# Designing a minibinder against an HxlR-type helix-turn-helix protein

A helical surface that mixes aliphatic and aromatic side chains with lysines and amides poses a chemical problem: a binder has to cover the nonpolar groups without stranding polar ones away from water. The target here, a bacterial HTH hxlR-type domain-containing protein, presents such a surface to a helical minibinder of 87 residues.

Target sequence: MSEKKKLKQKHPPLKAATMVETIYGCKWSLTVYSLLREGINRPGEMVRSVEGLSTKVLNQCLRKNVDFGILDKKTYHETPPRVEYFVTSFGENFLKILDKIEELNAQIKL

Starting binder: HSSLSREELMEIIKRLRELFEMFKDPEFTALLSALEQAVNQNPNASEESIREVLRDIAELFLEANEAYSEEEREIKEEVREILRELQ

Folding the sequences together gives this model.
């Protein structure tokens, strides 16, 4: 039985930090992007690289970021299967915008 | 046309947020809210930096969102007009 696609989730206005977490699908999204920038793109390695991050929470975060379009998942059909995550072209541009917003917020602070 | 004032840029931020809400794009709506908060928290943020971010947001929104209804097409056209003002 096929599932219907759900409409985009609506959310109320939130504080900036909560709004950023909503955009990224979980509170670990910014950490995941940092790991990807360092070349750490396998879920098992991500979990080992971050204190306090569980596999369950990471997988939920990765799924939401794929659904939003920031990340793409690539499965290599090996034995055992290998899964890697990559930032999409849309994701690269979206993350550049976030970096610029963070720079505006920090322009005065040392 | 000369540079846009900070007040004019804040009006553009609010107008874009309204347009993105009408388009029902919560991700881009949140992005505009984050920008507004950053600008409000940093009163010395340069107008050129704010303008650049607004251009980037408007361009990415237009590239990322296809319009399927006349209302959505009208919203995208208004975003294009704002983008021209940001040039």
């Amino acid at each position: 039985m096929s599932e219907k696609k759900k409409l985009k989730q609506k959310h109320p206005p939130l504080k900036a930090a909560t709004m950023v977490e909503t955009i990224y699908g979980c509170k670990w999204s910014l950490t995941v992007y940092s790991l990807l920038r360092e070349g750490i793109n396998r879920p098992g390695e991500m979990v080992r690289s971050v204190e306090g991050l569980s596999t369950k929470v990471l997988n939920q975060c990765l799924r939401k970021n794929v659904d939003f379009g920031i990340l793409d998942k690539k499965t290599y059909h090996e034995t055992p299967p290998r899964v890697e995550y990559f930032v999409t072209s849309f994701g690269e541009n979206f993350l550049k915008i976030l970096d610029k917003i963070e720079e505006l917020n920090a322009q005065i602070k040392l | 046309h000369s540079s846009l004032s900070r007040e004019e840029l804040m009006e553009i931020i609010k107008r874009l947020r309204e347009l993105f809400e009408m388009f029902k794009d919560p991700e881009f709506t949140a992005l505009l809210s984050a920008l507004e908060q950053a600008v409000n928290q940093n009163p010395n943020a340069s107008e050129e930096s704010i303008r650049e971010v607004l251009r980037d947001i408007a361009e990415l929104f237009l590239e990322a969102n296809e319009a399927y209804s006349e209302e959505e097409r009208e919203i995208k056209e208004e975003v294009r007009e704002i983008l021209r003002e940001l040039q």

All structures and outcomes here come from comparing computer predictions of the interface, and none is measured. Each trial changes the baseline, meaning the leading design at that point, and every change is to the binder.

## Trial 1: A30E and L60M

Binder Ala30, in helix 2, rests against target Ile23. Binder Leu60, in helix 3, sits among target Phe90, Asn93, Phe94 and Ile97.

The pair is predicted to destabilize the complex severely, and the starting design remains the baseline. Met60 keeps the leucine's partners, while Glu30 touches target Thr22 and Ile23. A carboxylate beside a nonpolar side chain may lose water without compensation, although the methionine could also contribute.

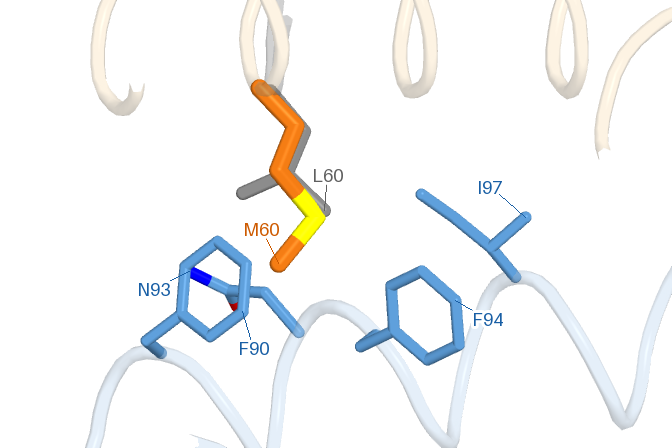
L60M with target Phe90, Asn93, Phe94 and Ile97, showing the old side chain in gray, the new one in orange and target residues in blue. Throughout, dashed lines are the polar contacts of just the one model drawn; some don't hold up in repeat predictions, and the text doesn't count them.

## Trial 2: E27P and A38V

In helix 2, binder Glu27 forms a salt bridge with target Lys8 and touches Phe68, while binder Ala38 meets target Asn105.

This variant is predicted to bind better and becomes the baseline. Pro27 gives up the salt bridge and nestles against target Tyr24, Phe68 and Phe94. Val38 reaches target Ile101 and Leu104 as well as Asn105. Proline's ring suits aromatic faces and valine offers more nonpolar surface than alanine, so either change could account for the gain.

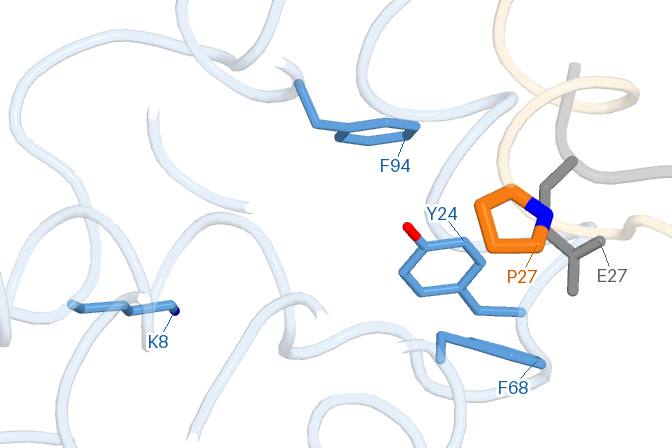
E27P with target Lys8, Tyr24, Phe68 and Phe94.

## Trial 3: A30F and A45I

Binder Ala30 now contacts target Val20 and Ile23. Binder Ala45, in the loop between helices 2 and 3, only grazes target Leu104 and Gln107.

Predicted binding is about the same, so the baseline stands. Phe30 lies against target Ile23, Tyr24 and Phe68, and Ile45 against target Leu104. The contacts do not explain why the added packing brings no benefit.

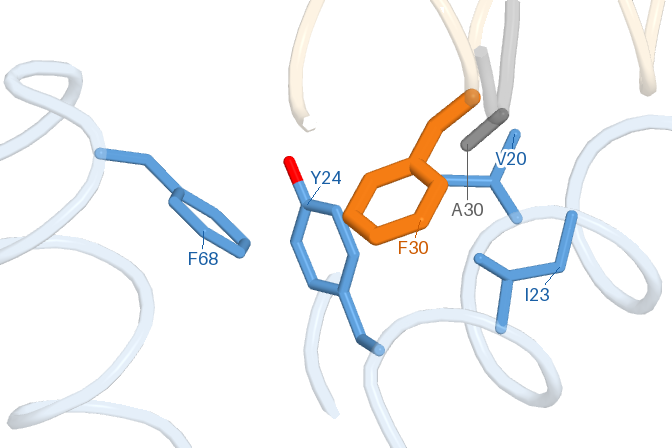
A30F with target Val20, Ile23, Tyr24 and Phe68.

## Trial 4: A30F and S49E

Binder Ala30, beside target Val20 and Ile23, again becomes phenylalanine. The accompanying change is at Ser49 of helix 3, which brushes target Leu104.

The combination is expected neither to help nor to hurt, and is not kept. The binder shifts, placing Phe30 on target Ile23 and Tyr24, while Glu49 contacts target Leu104 and hydrogen bonds to Gln107. The shift may offset whatever these contacts offer.

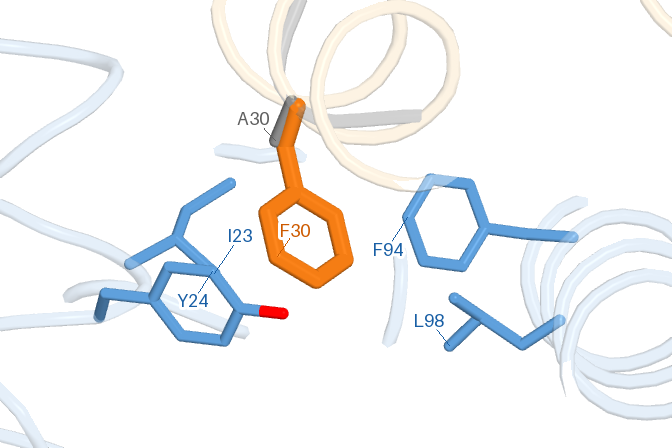
A30F with target Ile23, Tyr24, Phe94 and Leu98, with the old binder superimposed on the new pose.

## Trial 5: P27V and A34W

Binder Pro27 sits against target Tyr24, Phe68 and Phe94. Two turns along helix 2, Ala34 touches target Ala16.

There is no clear predicted gain or loss, and the baseline holds. Trp34 spreads across target Lys15, Ala16, Met19, Leu98 and Ile101, but Val27 no longer reaches target Tyr24. Binder Leu31 also trades target Phe94 and Leu98 for Ile101. Packing gained in one place plausibly cancels packing lost in another.

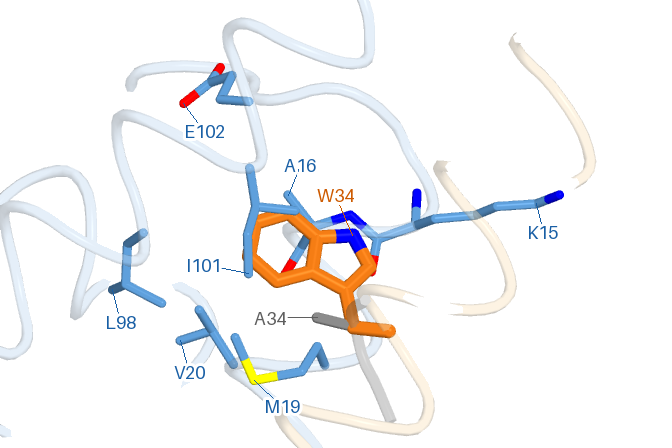
A34W with target Lys15, Ala16, Met19, Leu98 and Ile101.

## Trial 6: A30F, L32A and A34L

All three changes fall in helix 2. Ala30 touches target Val20 and Ile23, Ala34 touches target Ala16, and Leu32 has no consistent partner on the target.

The resulting design is predicted to bind more tightly, and all three changes carry forward. Phe30 now settles among target Met19, Val20, Ile23, Tyr24, Leu30 and Leu98. Leu34 bridges target Met19 and Ile101, while Ala32 stays off the interface. Since A30F brings no net gain in trials 3 and 4, its value probably depends on its companions. Leu34, one turn away, may help seat the ring.

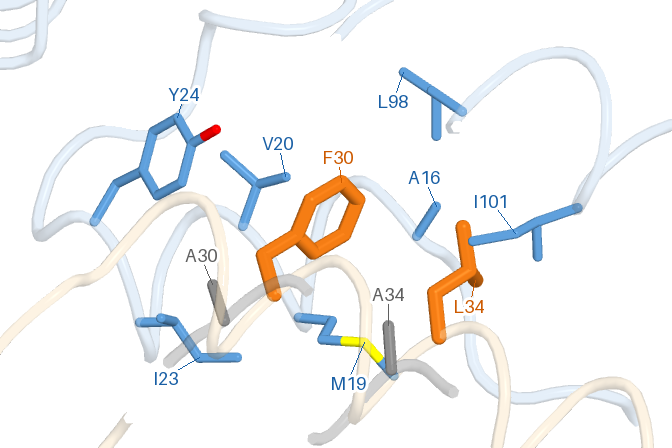
A30F and A34L with target Ala16, Met19, Val20, Ile23, Tyr24, Leu98 and Ile101.

## Trial 7: F30S, A45Q and V53D

Binder Phe30 fills the largely nonpolar pocket around target Val20, Ile23 and Leu98. Binder Ala45 skims target Leu104, and Val53 in helix 3 leans on target Ile101.

The predicted loss is large, and the changes are dropped. The binder adopts a different pose, with Ser30 making no lasting contact and Gln45 just reaching target Gln107. Asp53 forms a salt bridge with target Lys100 but also approaches the like charge of Glu103. The ion pair probably cannot repay the hydrophobic packing removed.

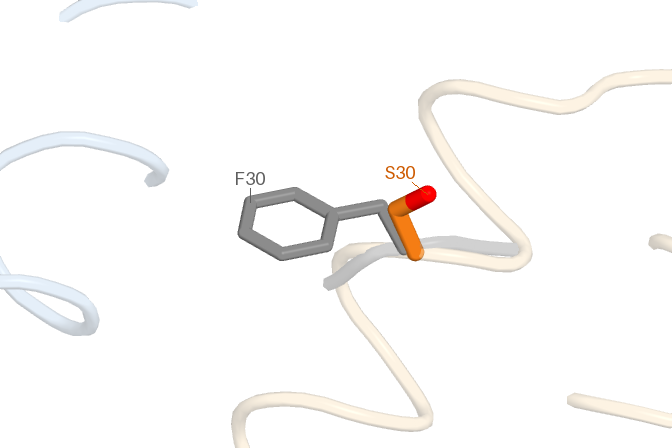
F30S, with the old binder superimposed on the new pose and no target residue near enough to draw.

## Trial 8: N42A, A45Q and A64I

In the binder's loop, Asn42 lightly touches target Leu104, Asn105 and Ile108, and Ala45 grazes target Leu104. In helix 3, Ala64 rests on target Phe90.

This variant is predicted to bind far worse and is set aside. It cannot be placed reliably on the target, so its contacts offer no explanation. Crowding at position 64 and an altered loop shape are both possibilities.

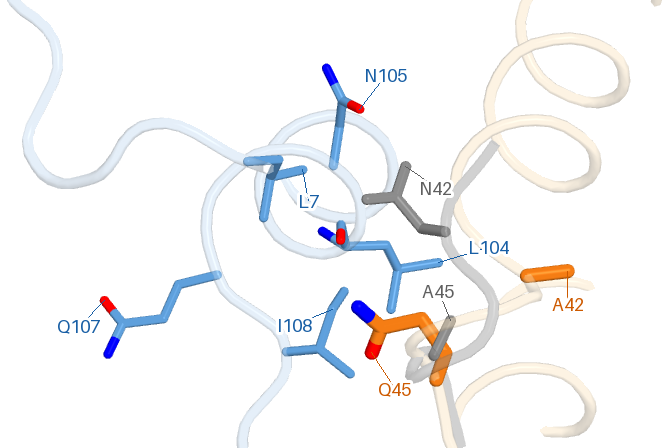
A45Q and N42A with target Leu104, Asn105, Gln107 and Ile108, with the variant superimposed on the baseline pose.

## Trial 9: L31D, S33D and L60I

Binder Leu31 lies against target Phe94, Ile97, Leu98 and Ile101, and binder Ser33 against target Met19. Binder Leu60 covers target Phe90, Asn93, Phe94 and Ile97.

Together the changes are expected to hurt badly, and none is kept. No dependable pose emerges. Putting a charged aspartate into Leu31's hydrophobic surroundings is a likely cause, but its effect cannot be separated from the second aspartate or the differently branched Ile60.

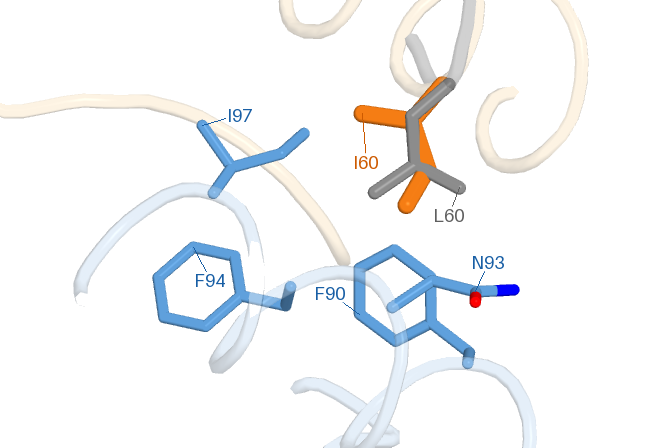
L60I with target Phe90, Asn93, Phe94 and Ile97, with the variant superimposed on the baseline pose.

## Trial 10: F30E and V53A

Binder Phe30 occupies its pocket between target Met19, Tyr24 and Leu98, and binder Val53 contacts target Ile101.

The variant is predicted to bind much more weakly, leaving the baseline in place. In a shifted pose, Glu30 retains only target Ile23, Ala53 scarcely reaches target Lys100, and binder Pro26 parts from target Phe68. Both changes remove nonpolar surface, and the pocket probably excludes a charged group.

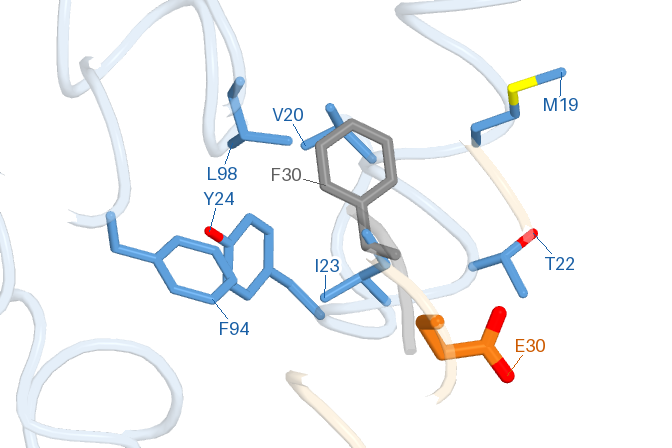
F30E with target Met19, Val20, Ile23, Tyr24 and Leu98.

## Trial 11: P27A and F30H

In this baseline, binder Pro27 touches target Phe68, Ile70 and Phe94. One turn away, Phe30 sits in the pocket beside target Ile23 and Tyr24.

A large predicted loss follows, and neither change is retained. The binder shifts, Ala27 loses target Ile70, and His30 contacts only target Ile23. Histidine is aromatic but smaller and more polar than phenylalanine, which suggests that a ring alone is not enough. Removing the proline may add to the loss.

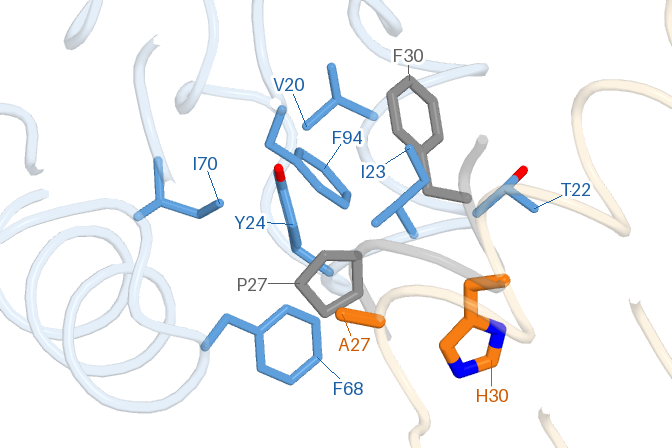
F30H and P27A with target Val20, Ile23, Tyr24, Phe68, Ile70 and Phe94.

## Trial 12: T29V and N44G

Thr29 in binder helix 2 touches target Ile23, and Asn44 in the loop makes glancing contact with target Ile108.

These changes are predicted to stabilize the complex, and both enter the baseline. Val29 stays on target Ile23, with a methyl in place of a hydroxyl. Gly44 skims target Gln107, Ile108 and Lys109. Nearby, binder Asn42 now packs against target Asn105, and binder Ser46 gains a backbone hydrogen bond to target Gln107. Glycine's flexibility may let the loop settle closer, and valine may better match the isoleucine, but neither is tested alone.

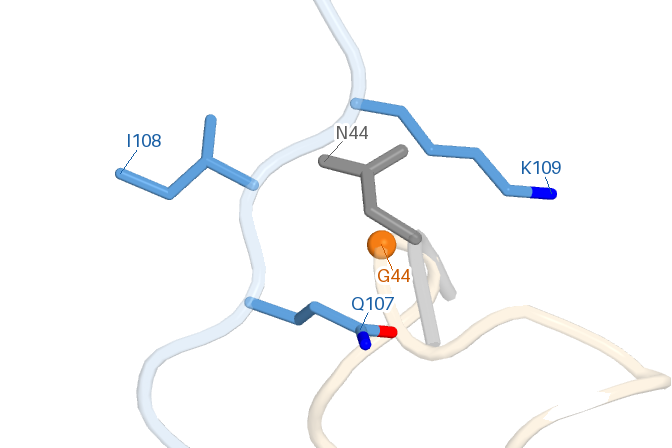
N44G with target Gln107, Ile108 and Lys109, with the old binder superimposed on the new pose.

## Trial 13: F30Y and N42E

Binder Phe30 contacts the whole pocket, including target Met19 and Leu30. Binder Asn42 rests on target Asn105 and hydrogen bonds to the backbone of Leu104 and Asn105.

The pair is predicted to bind worse and is not adopted. Tyr30 keeps target Val20, Ile23, Tyr24 and Leu98 but loses Met19 and Leu30. Glu42 still touches target Asn105 without the hydrogen bonds, and binder Pro26, Ser33 and Ser46 also lose contacts. The pocket may accommodate a hydroxyl poorly, and glutamate cannot donate hydrogen bonds as asparagine's amide does.

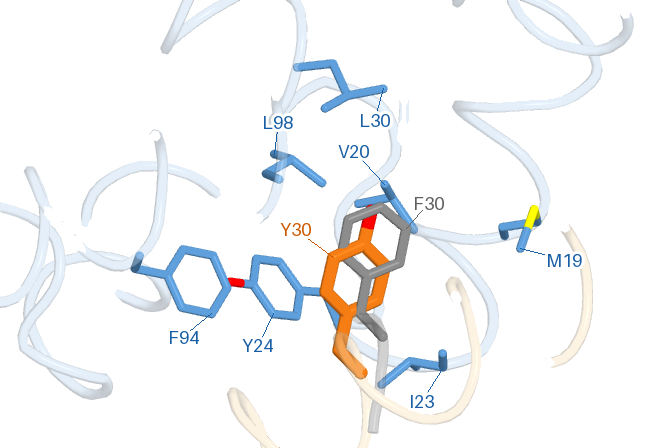
F30Y with target Met19, Val20, Ile23, Tyr24, Leu30 and Leu98.

## Trial 14: Q37E and E52S

Gln37 in binder helix 2 touches target Leu14 and Met19 and hydrogen bonds to the Leu14 backbone. Glu52 in helix 3 forms a salt bridge with target Lys100.

Predicted binding is essentially unchanged, and so the baseline stays. Glu37 pairs with target Lys15 and still touches Met19, Ser52 hardly reaches target Lys100, and binder Ser33 leaves target Met19. One salt bridge replaces another, which may make for an even trade.

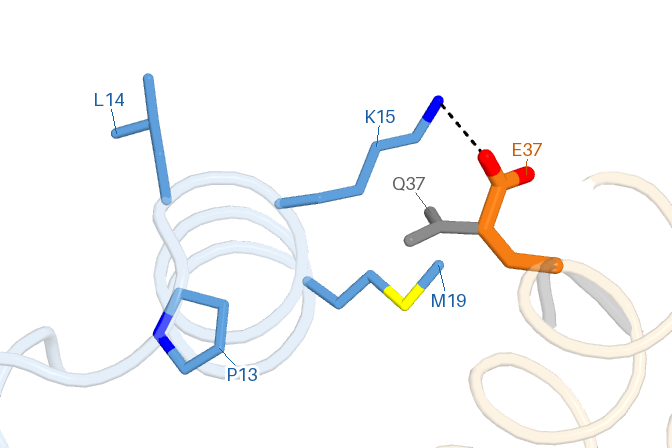
Q37E with target Pro13, Leu14, Lys15 and Met19.

## Trial 15: V29K and L34A

Binder Val29 lies on target Ile23, while binder Leu34 spans target Met19 and Ile101.

The changes are predicted to destabilize the complex greatly and are discarded. Lys29 finds no steady partner, and Ala34 keeps only target Ile101. Binder Pro26, Pro27 and Phe30 lose target Tyr24, Ile70 and Met19, respectively. These wider losses suggest that Val29, Leu34 or both help hold helix 2 against the target.

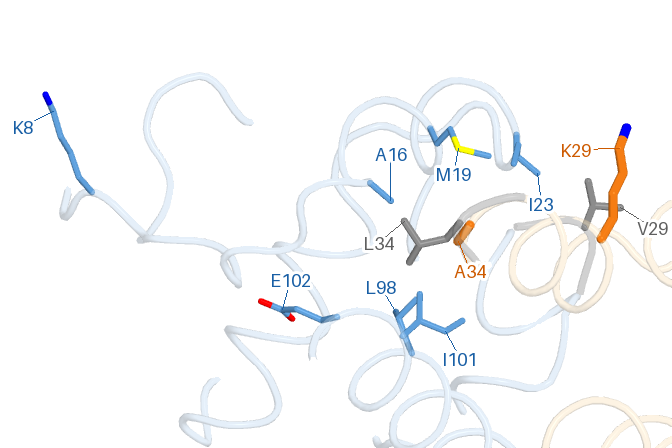
L34A and V29K with target Ala16, Met19, Ile23, Leu98 and Ile101.

## Trial 16: A45I and Y68E

Binder Ala45 now rests on target Leu104. Binder Tyr68, in a loop after helix 3, has no regular contact with the target.

The predicted effect is neutral, and neither change carries forward. Ile45 still touches target Leu104, and Glu68 remains off the interface. Binder Leu31, Asn42 and Ser46 lose contacts with target Ile101, Asn105 and Gln107, respectively. As in trial 3, extra bulk at position 45 seems tolerated but unrewarded.

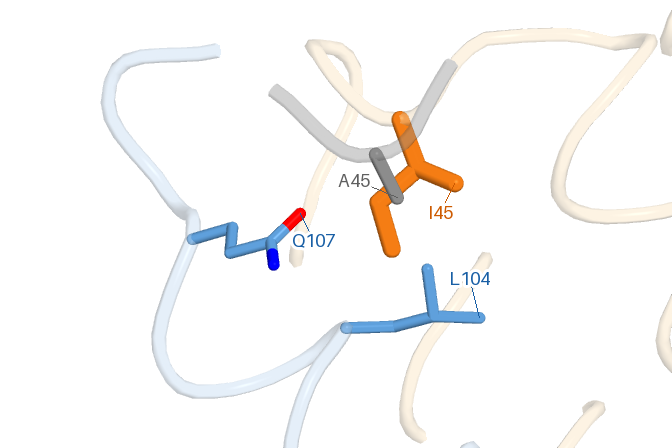
A45I with target Leu104 and Gln107.

## Trial 17: L31F and G44W

Binder Leu31 fits against target Phe94, Ile97, Leu98 and Ile101, and binder Gly44 brushes target Gln107, Ile108 and Lys109.

This variant is predicted to bind far more weakly, so the baseline is retained. Phe31 has the same partners as the leucine, and Trp44 only grazes target Gln107, Ile108 and Leu110. However, binder Pro26, Pro27 and Val29 lose target Tyr24, Ile70 and Ile23, respectively. The larger ring at position 31 may pry the start of helix 2 away, or tryptophan may restrict the loop.

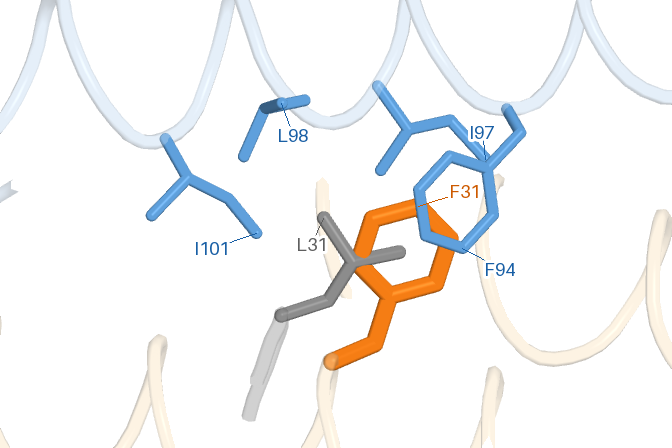
L31F with target Phe94, Ile97, Leu98 and Ile101.

## The final design

The best design is the one from trial 12, carrying E27P, T29V, A30F, L32A, A34L, A38V and N44G. It is predicted to bind far better than the starting design, and its interface is modelled with confidence.

Final binder: HSSLSREELMEIIKRLRELFEMFKDPPFVFLASLLEQVVNQNPGASEESIREVLRDIAELFLEANEAYSEEEREIKEEVREILRELQ

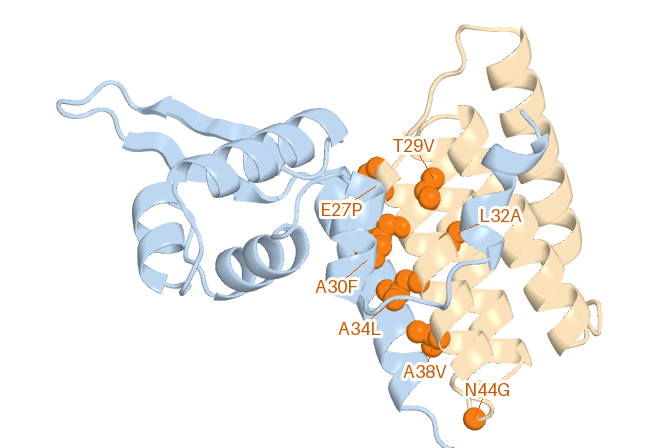
The whole final complex, with the target in pale blue, the binder in pale orange and side chains that differ from the start as orange spheres.

## What this target wants from a binder

The predictions favor a continuous, closely fitted hydrophobic face on binder helix 2. Pro27 meets target Phe68 and Phe94, Phe30 fills the pocket around target Val20, Ile23 and Leu98, and aliphatic side chains at positions 29, 31, 34 and 38 extend the packing from target Ile23 to Leu104. Helix 3 adds Val53, Ile57, Leu60 and Ala64 along the target helix from Phe90 to Leu104.

At the edges, the favored design has an amide at position 42 to bond with the target backbone, glycine at 44, and Glu52 and Asp56 paired with target Lys100. New salt bridges appear to be a poor substitute for nonpolar packing.

Because changes come in groups, preferences at single positions remain inferences. With that limit, the predictions argue against polar or charged residues at binder position 30, aspartate or phenylalanine at 31, charge at 29 or 53, smaller side chains at 34 or 53, and loss of the amide at 42. They favor added bulk where it fills nonpolar space without displacing the contacts around it.